Client: The target is a HIT family protein from Bacillaceae: MLAKHKGHVLVVPNQHFDNIYELPLEYATEIHRAAQLTAFAMKDTYRCDGITTRQHNEPAGSQDVWHYHLHVYPRYKRDLFYFTKGFQTNPDKRVIYA

My starting design is a 93-residue minibinder: MEKKLVLIFIDISFKPKDLEEKALKLKEELMKRFPNAVFLTVEINPDEDEGDVIIEVFVYDLSEEEKEEDKKFIEKLAELYDPEEVVVKFYEN

Backbone model:
């Protein structure tokens, strides 16, 4: 676990939906399948201790970018996820979709 | 019965110089290779010593032969950008 830092990934639909209110169930199903595979890959590749998924809706719900995206974070025992901006609040400006 | 979703998980380590430029070029080439990907995402994890470009390509129904061909293509593509380490793995549920 030496030099461990951010490895989180976003799962983003190819079509635009603002957030949970607009996302059709068929897209939600595919996003969940993708998130599951991402979690397997992170566990295998990073040997993390757990996975956190997050999705934000509206400013009070911490939504910064108005395009649905599901965060998948590798987690480590005694990490400071809820106390560090790098894990919790760092929106990834480099999110790229197909 | 149902199509099988396959994740091609790609994690390429680079020295920090030109990391964003490399990530964008890799994205463009992989979009050409996988035009029917269900999802294709690129994340950049910068670092002072060694940054990572993480790419996920989601496609339906890859045979073992296709996985081997894709792995070789991706590894060859990554080598054009002088990587420190290249990880290409396949996952399905």

How does it sit?

Consultant: The structures and binding changes here are all computed, not measured. The binder lays four strands against the target. Its L5, L7 and F58 meet the target's helical L37, while its F9 covers A41, T45 and Y46, and its F39 lies against V12, P13, E30, I31 and A34. Polar links include binder K89 and Y91 to target D44. Each trial is compared with the parent sequence, the best design so far.

Client: Does L7→V + N45→F weaken or strengthen the grip?

Consultant: It is predicted to weaken it greatly, with no reliable placement of the binder. Binder L7 rests on target L37, and binder N45 grazes target K6 and G7. Without a trustworthy structure, neither swap can be singled out.

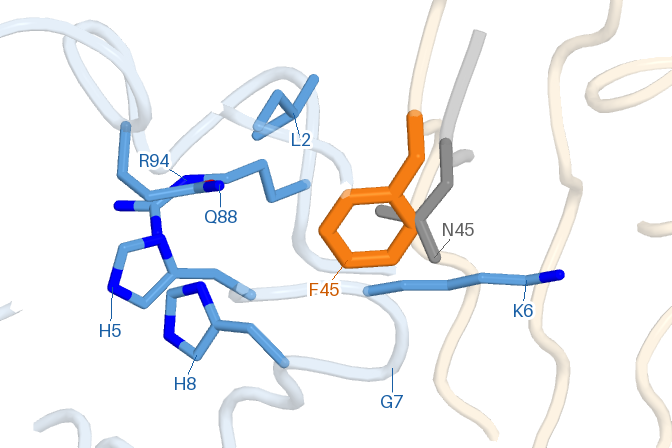
N45→F near target K6, G7 and H8, with the old side chain gray, the new one orange and target residues blue. These views use one predicted model apiece and draw its polar contacts as dashes; the text counts only contacts that most of the models share.

Client: Does V6→T + N45→A + D52→N impair binding?

Consultant: No, predicted binding improves, and this becomes the parent sequence. Binder positions 6 and 45 still only brush the target, and 52 makes no lasting contact. Elsewhere, binder N93 gains hydrogen bonds to target R33, which may help, though no single swap can take credit.

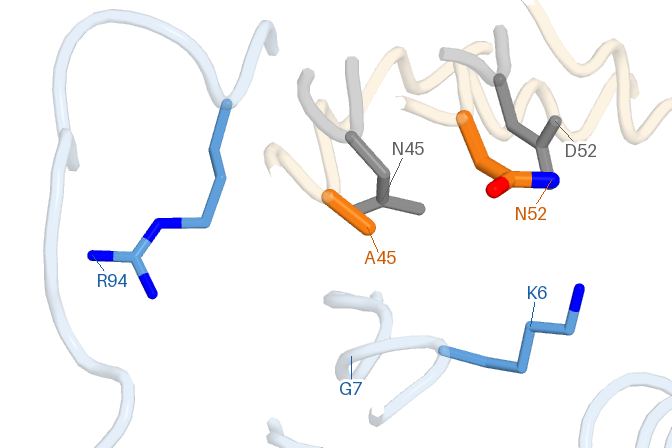
N45→A and D52→N with target K6, G7 and R94.

Client: Evaluate the effect of F58→W on affinity.

Consultant: Predicted affinity drops sharply, and the binding arrangement becomes uncertain. The binder's phenylalanine sits against target A34 and L37; the larger tryptophan may not fit in these surroundings.

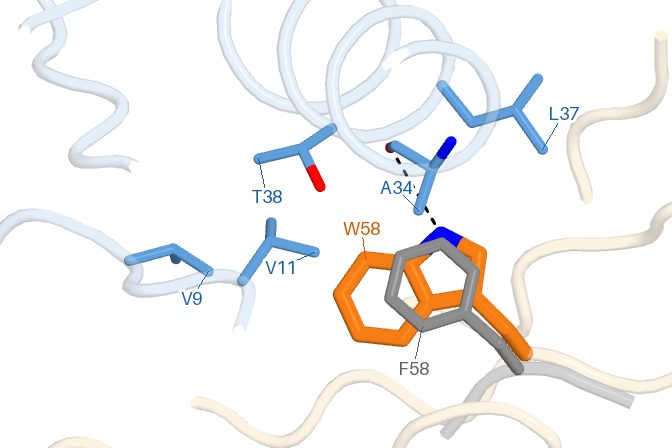
F58→W with target A34, L37 and T38.

Client: What happens if we go with E43→L + N52→L?

Consultant: Predicted binding is roughly unchanged, so the parent sequence stays. Binder position 43 trades target L10 and R94 for H8, V9 and I96, while leucine at 52 just reaches target Y46. The extra hydrophobicity brings no evident benefit.

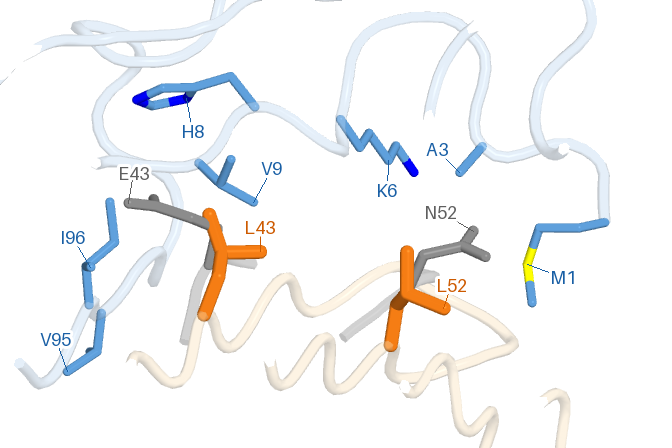
E43→L and N52→L with target H8, V9 and I96.

Client: Would L7→I + E50→D improve our hit?

Consultant: No, a large predicted setback. Isoleucine still meets target L37, and binder loop position 50 has no stable contact either way. Branching nearer the backbone might fit poorly at 7, but the contacts don't explain the loss.

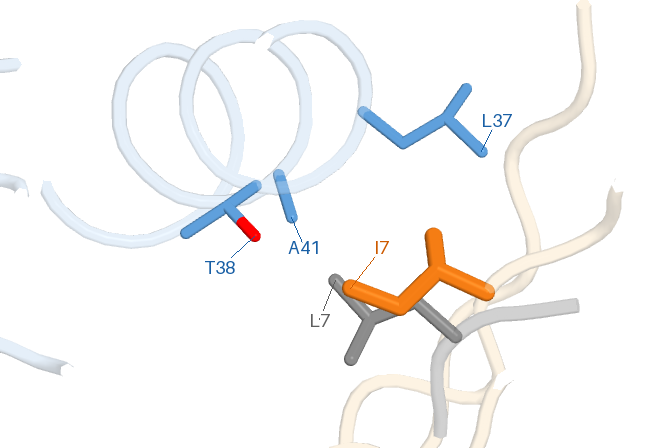
L7→I with target L37, T38 and A41.

Client: Does F9→A weaken or strengthen the grip?

Consultant: It weakens the predicted grip. The binder's ring covers target A41, T45 and Y46, whereas alanine scarcely reaches A41. Binder D11 also loses its hydrogen bond to Y46. The ring probably both buries this patch and steadies its neighbor.

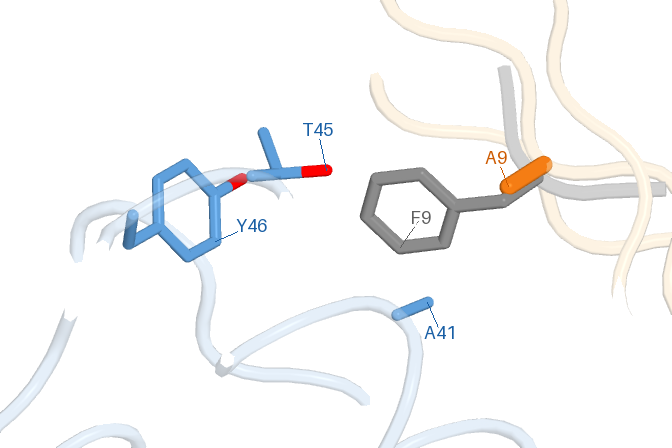
F9→A with target A41, T45 and Y46.

Client: Does L5→S + A45→Q + E50→W impair binding?

Consultant: Yes, severely, in the prediction. Serine gives up most of leucine's packing against target R33 and L37, and binder K3 and N93 lose hydrogen bonds to R33. Glutamine gains one to the backbone of target H8, while tryptophan finds no steady partner. Loosening around R33 is a plausible cause.

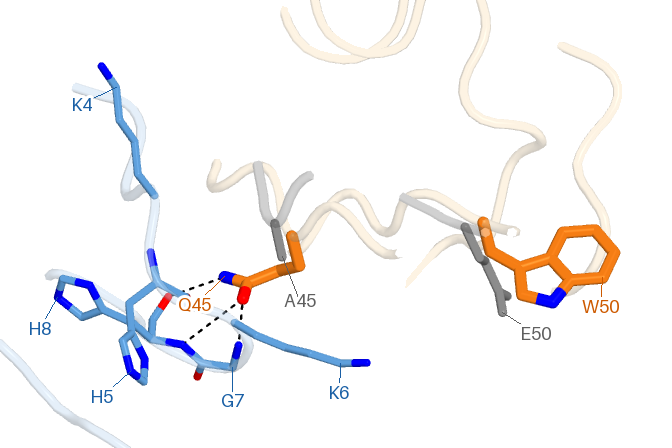
A45→Q and E50→W with target K6, G7 and H8.

Client: Evaluate M31→F + E92→M.

Consultant: There is no discernible effect on predicted affinity, so neither is kept. Phenylalanine on the binder's helix newly grazes target A98, and position 92 skims target L37 as before. Both seem too peripheral to matter.

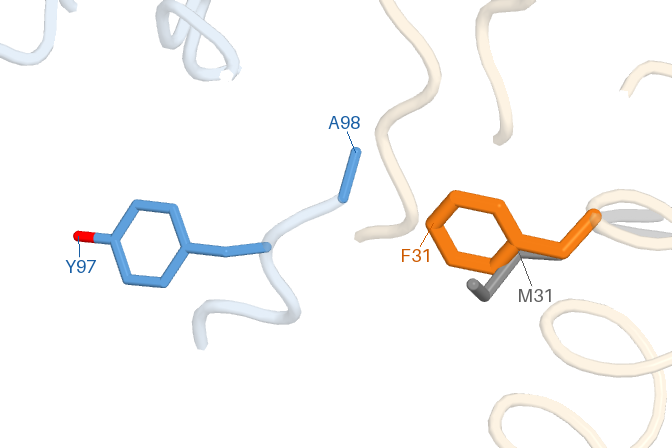
M31→F with target Y97 and A98.

Client: What happens with F58→Y + N93→H?

Consultant: Predicted binding gets much weaker. Tyrosine hydrogen-bonds to target T38 but leaves L37, and binder E56 loses hold of T38. Histidine lies against target Q36 and F40, without asparagine's hydrogen bonds to R33 and Q36. Either disruption could be responsible.

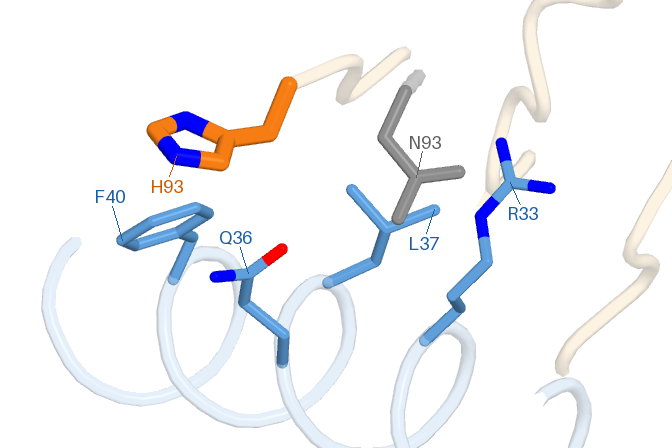
N93→H with target R33, Q36, L37 and F40.

Client: Would L7→D be an improvement?

Consultant: No, a major predicted setback. Aspartate still touches target L37, but burying a charge against a hydrocarbon side chain is likely costly. Binder F9 also slips off target Y46, and binder E56 off target V9.

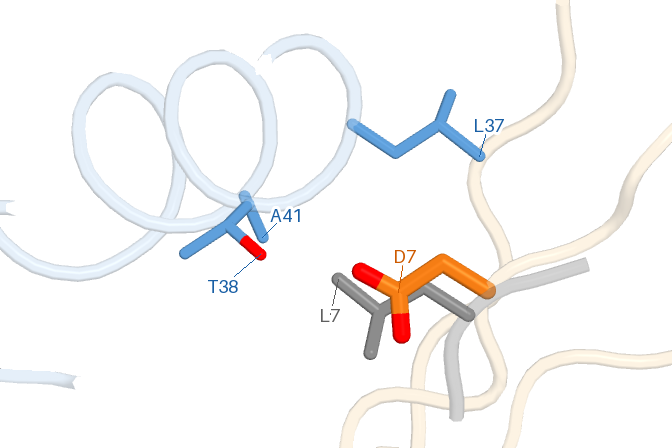
L7→D with target L37, T38 and A41.

Client: Does L7→M weaken or strengthen the grip?

Consultant: It is expected to weaken it. Methionine keeps target L37 and adds T38, yet binder F9 and D11 lose target Y46, and binder F39 loses target P13. Leucine's shape apparently matters as well as its hydrophobicity.

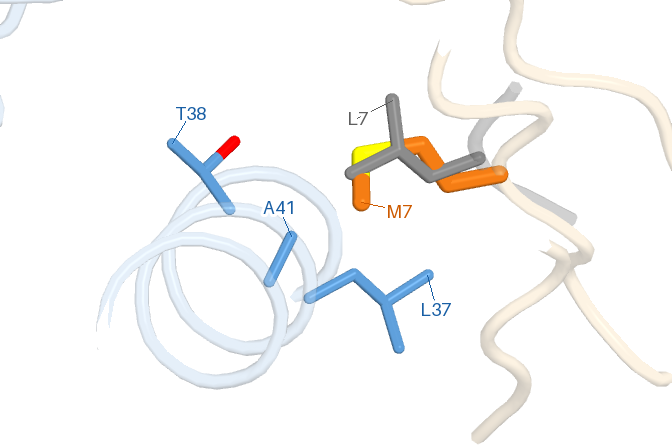
L7→M with target L37, T38 and A41.

Client: Does E56→A impair binding?

Consultant: No, modelled binding improves, making this the parent sequence. Glutamate touches target V9 and hydrogen-bonds to T38; alanine merely brushes V9. Meanwhile, binder T41 gains packing and a hydrogen bond to the backbone of target L10. Removing a bulky, partly buried charge may let the surfaces settle together.

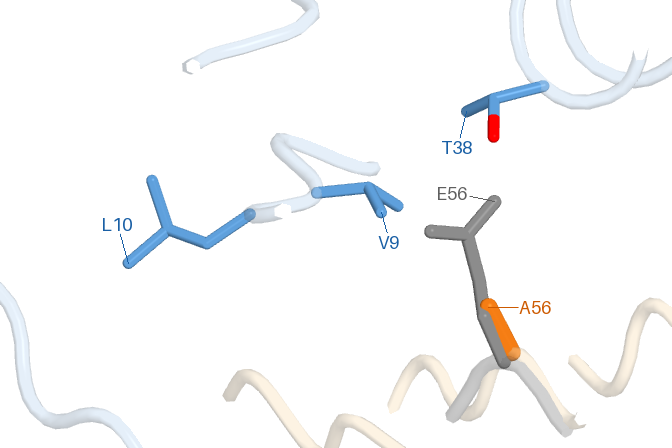
E56→A with target V9, L10 and T38.

Client: Evaluate E20→Q + F58→N.

Consultant: Predicted affinity holds about level, and the parent sequence stands. Binder position 20 loses a faint contact with target Y97, and asparagine hardly reaches target A34 and L37. Binder L7 picks up target T38, and binder Y91 target L37, perhaps compensating for the missing ring.

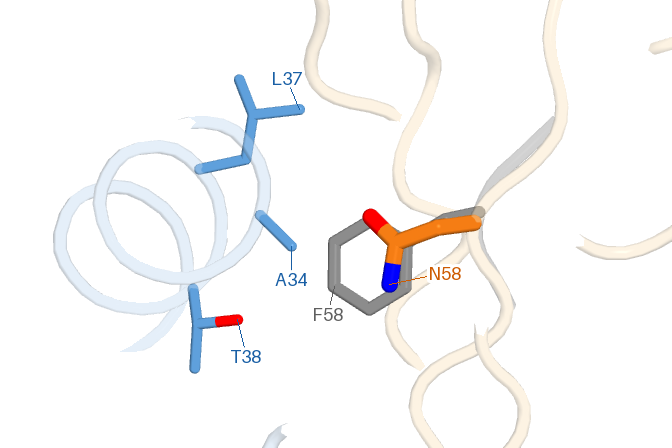
F58→N with target A34, L37 and T38.

Client: What happens with K27→R?

Consultant: Little changes in predicted binding, so it isn't adopted. Both side chains hydrogen-bond to the backbone of target Y97, while packing shifts from Y97 and A98 to I96. Binder V42 and I44 gain backbone bonds to target I96 and R94, but binder E43 and N93 lose some packing, possibly offsetting that.

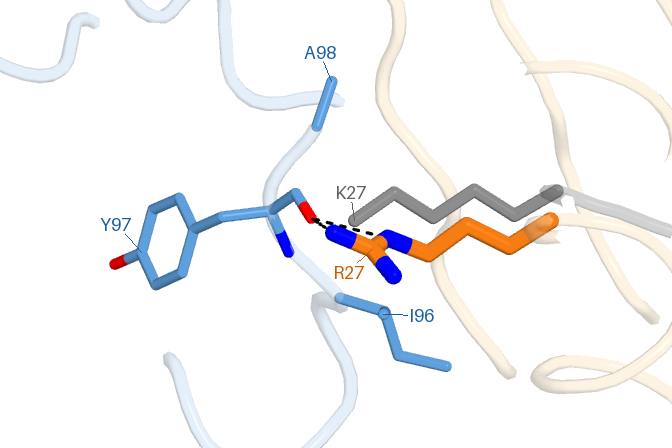
K27→R with target I96, Y97 and A98.

Client: Would S13→N + E20→K + A45→N improve our hit?

Consultant: No, it is a lateral change in predicted binding and isn't carried forward. Binder N13 and K20 have no steady target partners, and N45 only skims target G7 and H8. Restoring that asparagine without evident cost suggests alanine isn't essential there.

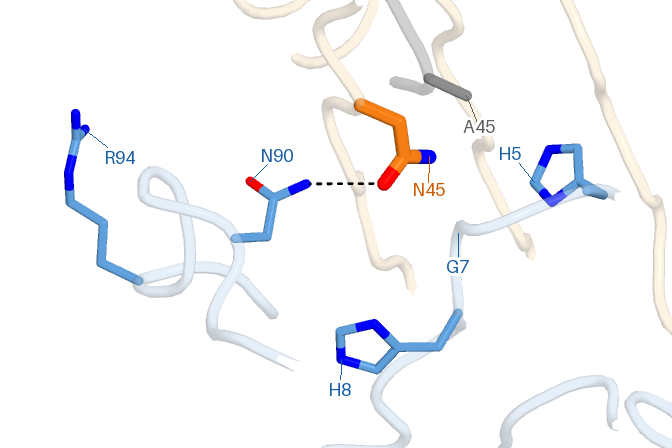
A45→N with target H5, G7 and H8.

Client: Does L5→Y + E20→A + E92→K weaken or strengthen the grip?

Consultant: It weakens it greatly in the model. Tyrosine leaves target R33 and L37 to hydrogen-bond with target E30, which binder Y60 loses. Binder K3 and N93 lose backbone bonds to R33, though binder E2 gains a salt bridge there. Positions 20 and 92 have little target contact, so position 5 is the likeliest cause, but it isn't isolated.

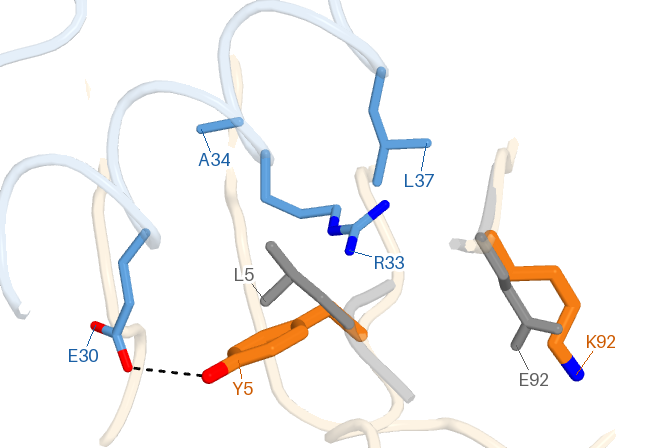
L5→Y and E92→K with target E30, R33 and L37.

Client: Does T41→S + F58→W impair binding?

Consultant: No, predicted binding improves, and both swaps are kept. Serine retains the hydrogen bond to the backbone of target L10 but sheds threonine's packing on L10 and V12. Tryptophan leaves target L37, spans V9, V11 and A34, and hydrogen-bonds to A34's backbone. Since F58→W fares badly earlier, the smaller binder residues now at 56, 41 or both may make room for it.

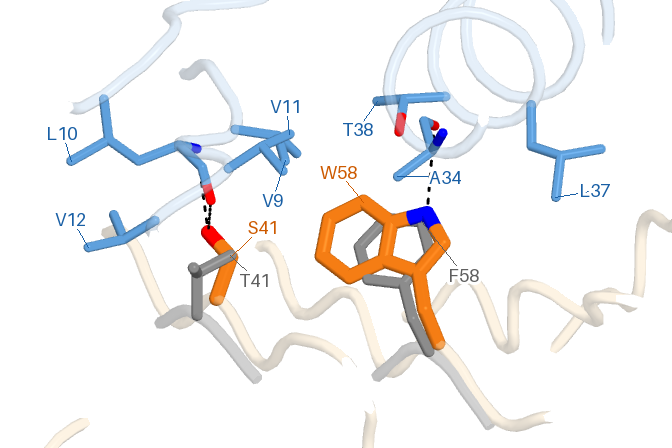
T41→S and F58→W with target V9, L10, V11 and A34.

Client: Which design is best overall?

Consultant: That one, carrying V6→T + T41→S + N45→A + D52→N + E56→A + F58→W. Its predicted binding is far better than the start's, with a confidently modelled interface: MEKKLTLIFIDISFKPKDLEEKALKLKEELMKRFPNAVFLSVEIAPDEDEGNVIIAVWVYDLSEEEKEEDKKFIEKLAELYDPEEVVVKFYEN

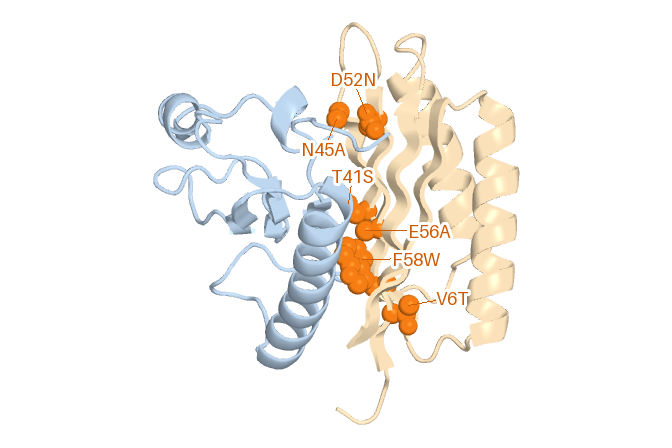
The final complex, target pale blue and binder pale orange, with side chains that differ from the start as orange spheres.

Client: What does this target want from a binder?

Consultant: The predictions favor leucines at binder positions 5 and 7 against target L37, and phenylalanine at 9 over target A41, T45 and Y46. They favor alanine at 56, with tryptophan at 58 reaching target V9, V11 and A34 when 56 and 41 are both small.

Around that core, the best design keeps hydrogen bonds from binder N93 to target R33 and Q36, D11 to Y46, S41 to L10 and Y60 to E30. Binder F39's packing and the links from K89 and Y91 to target D44 persist, though no swap tests them.

The predictions argue against charge or a different shape at binder position 7, shrinking 9, enlarging 58 without room, and disturbing the bonds around target R33. Extra contacts at the rim, on their own, bring little predicted gain.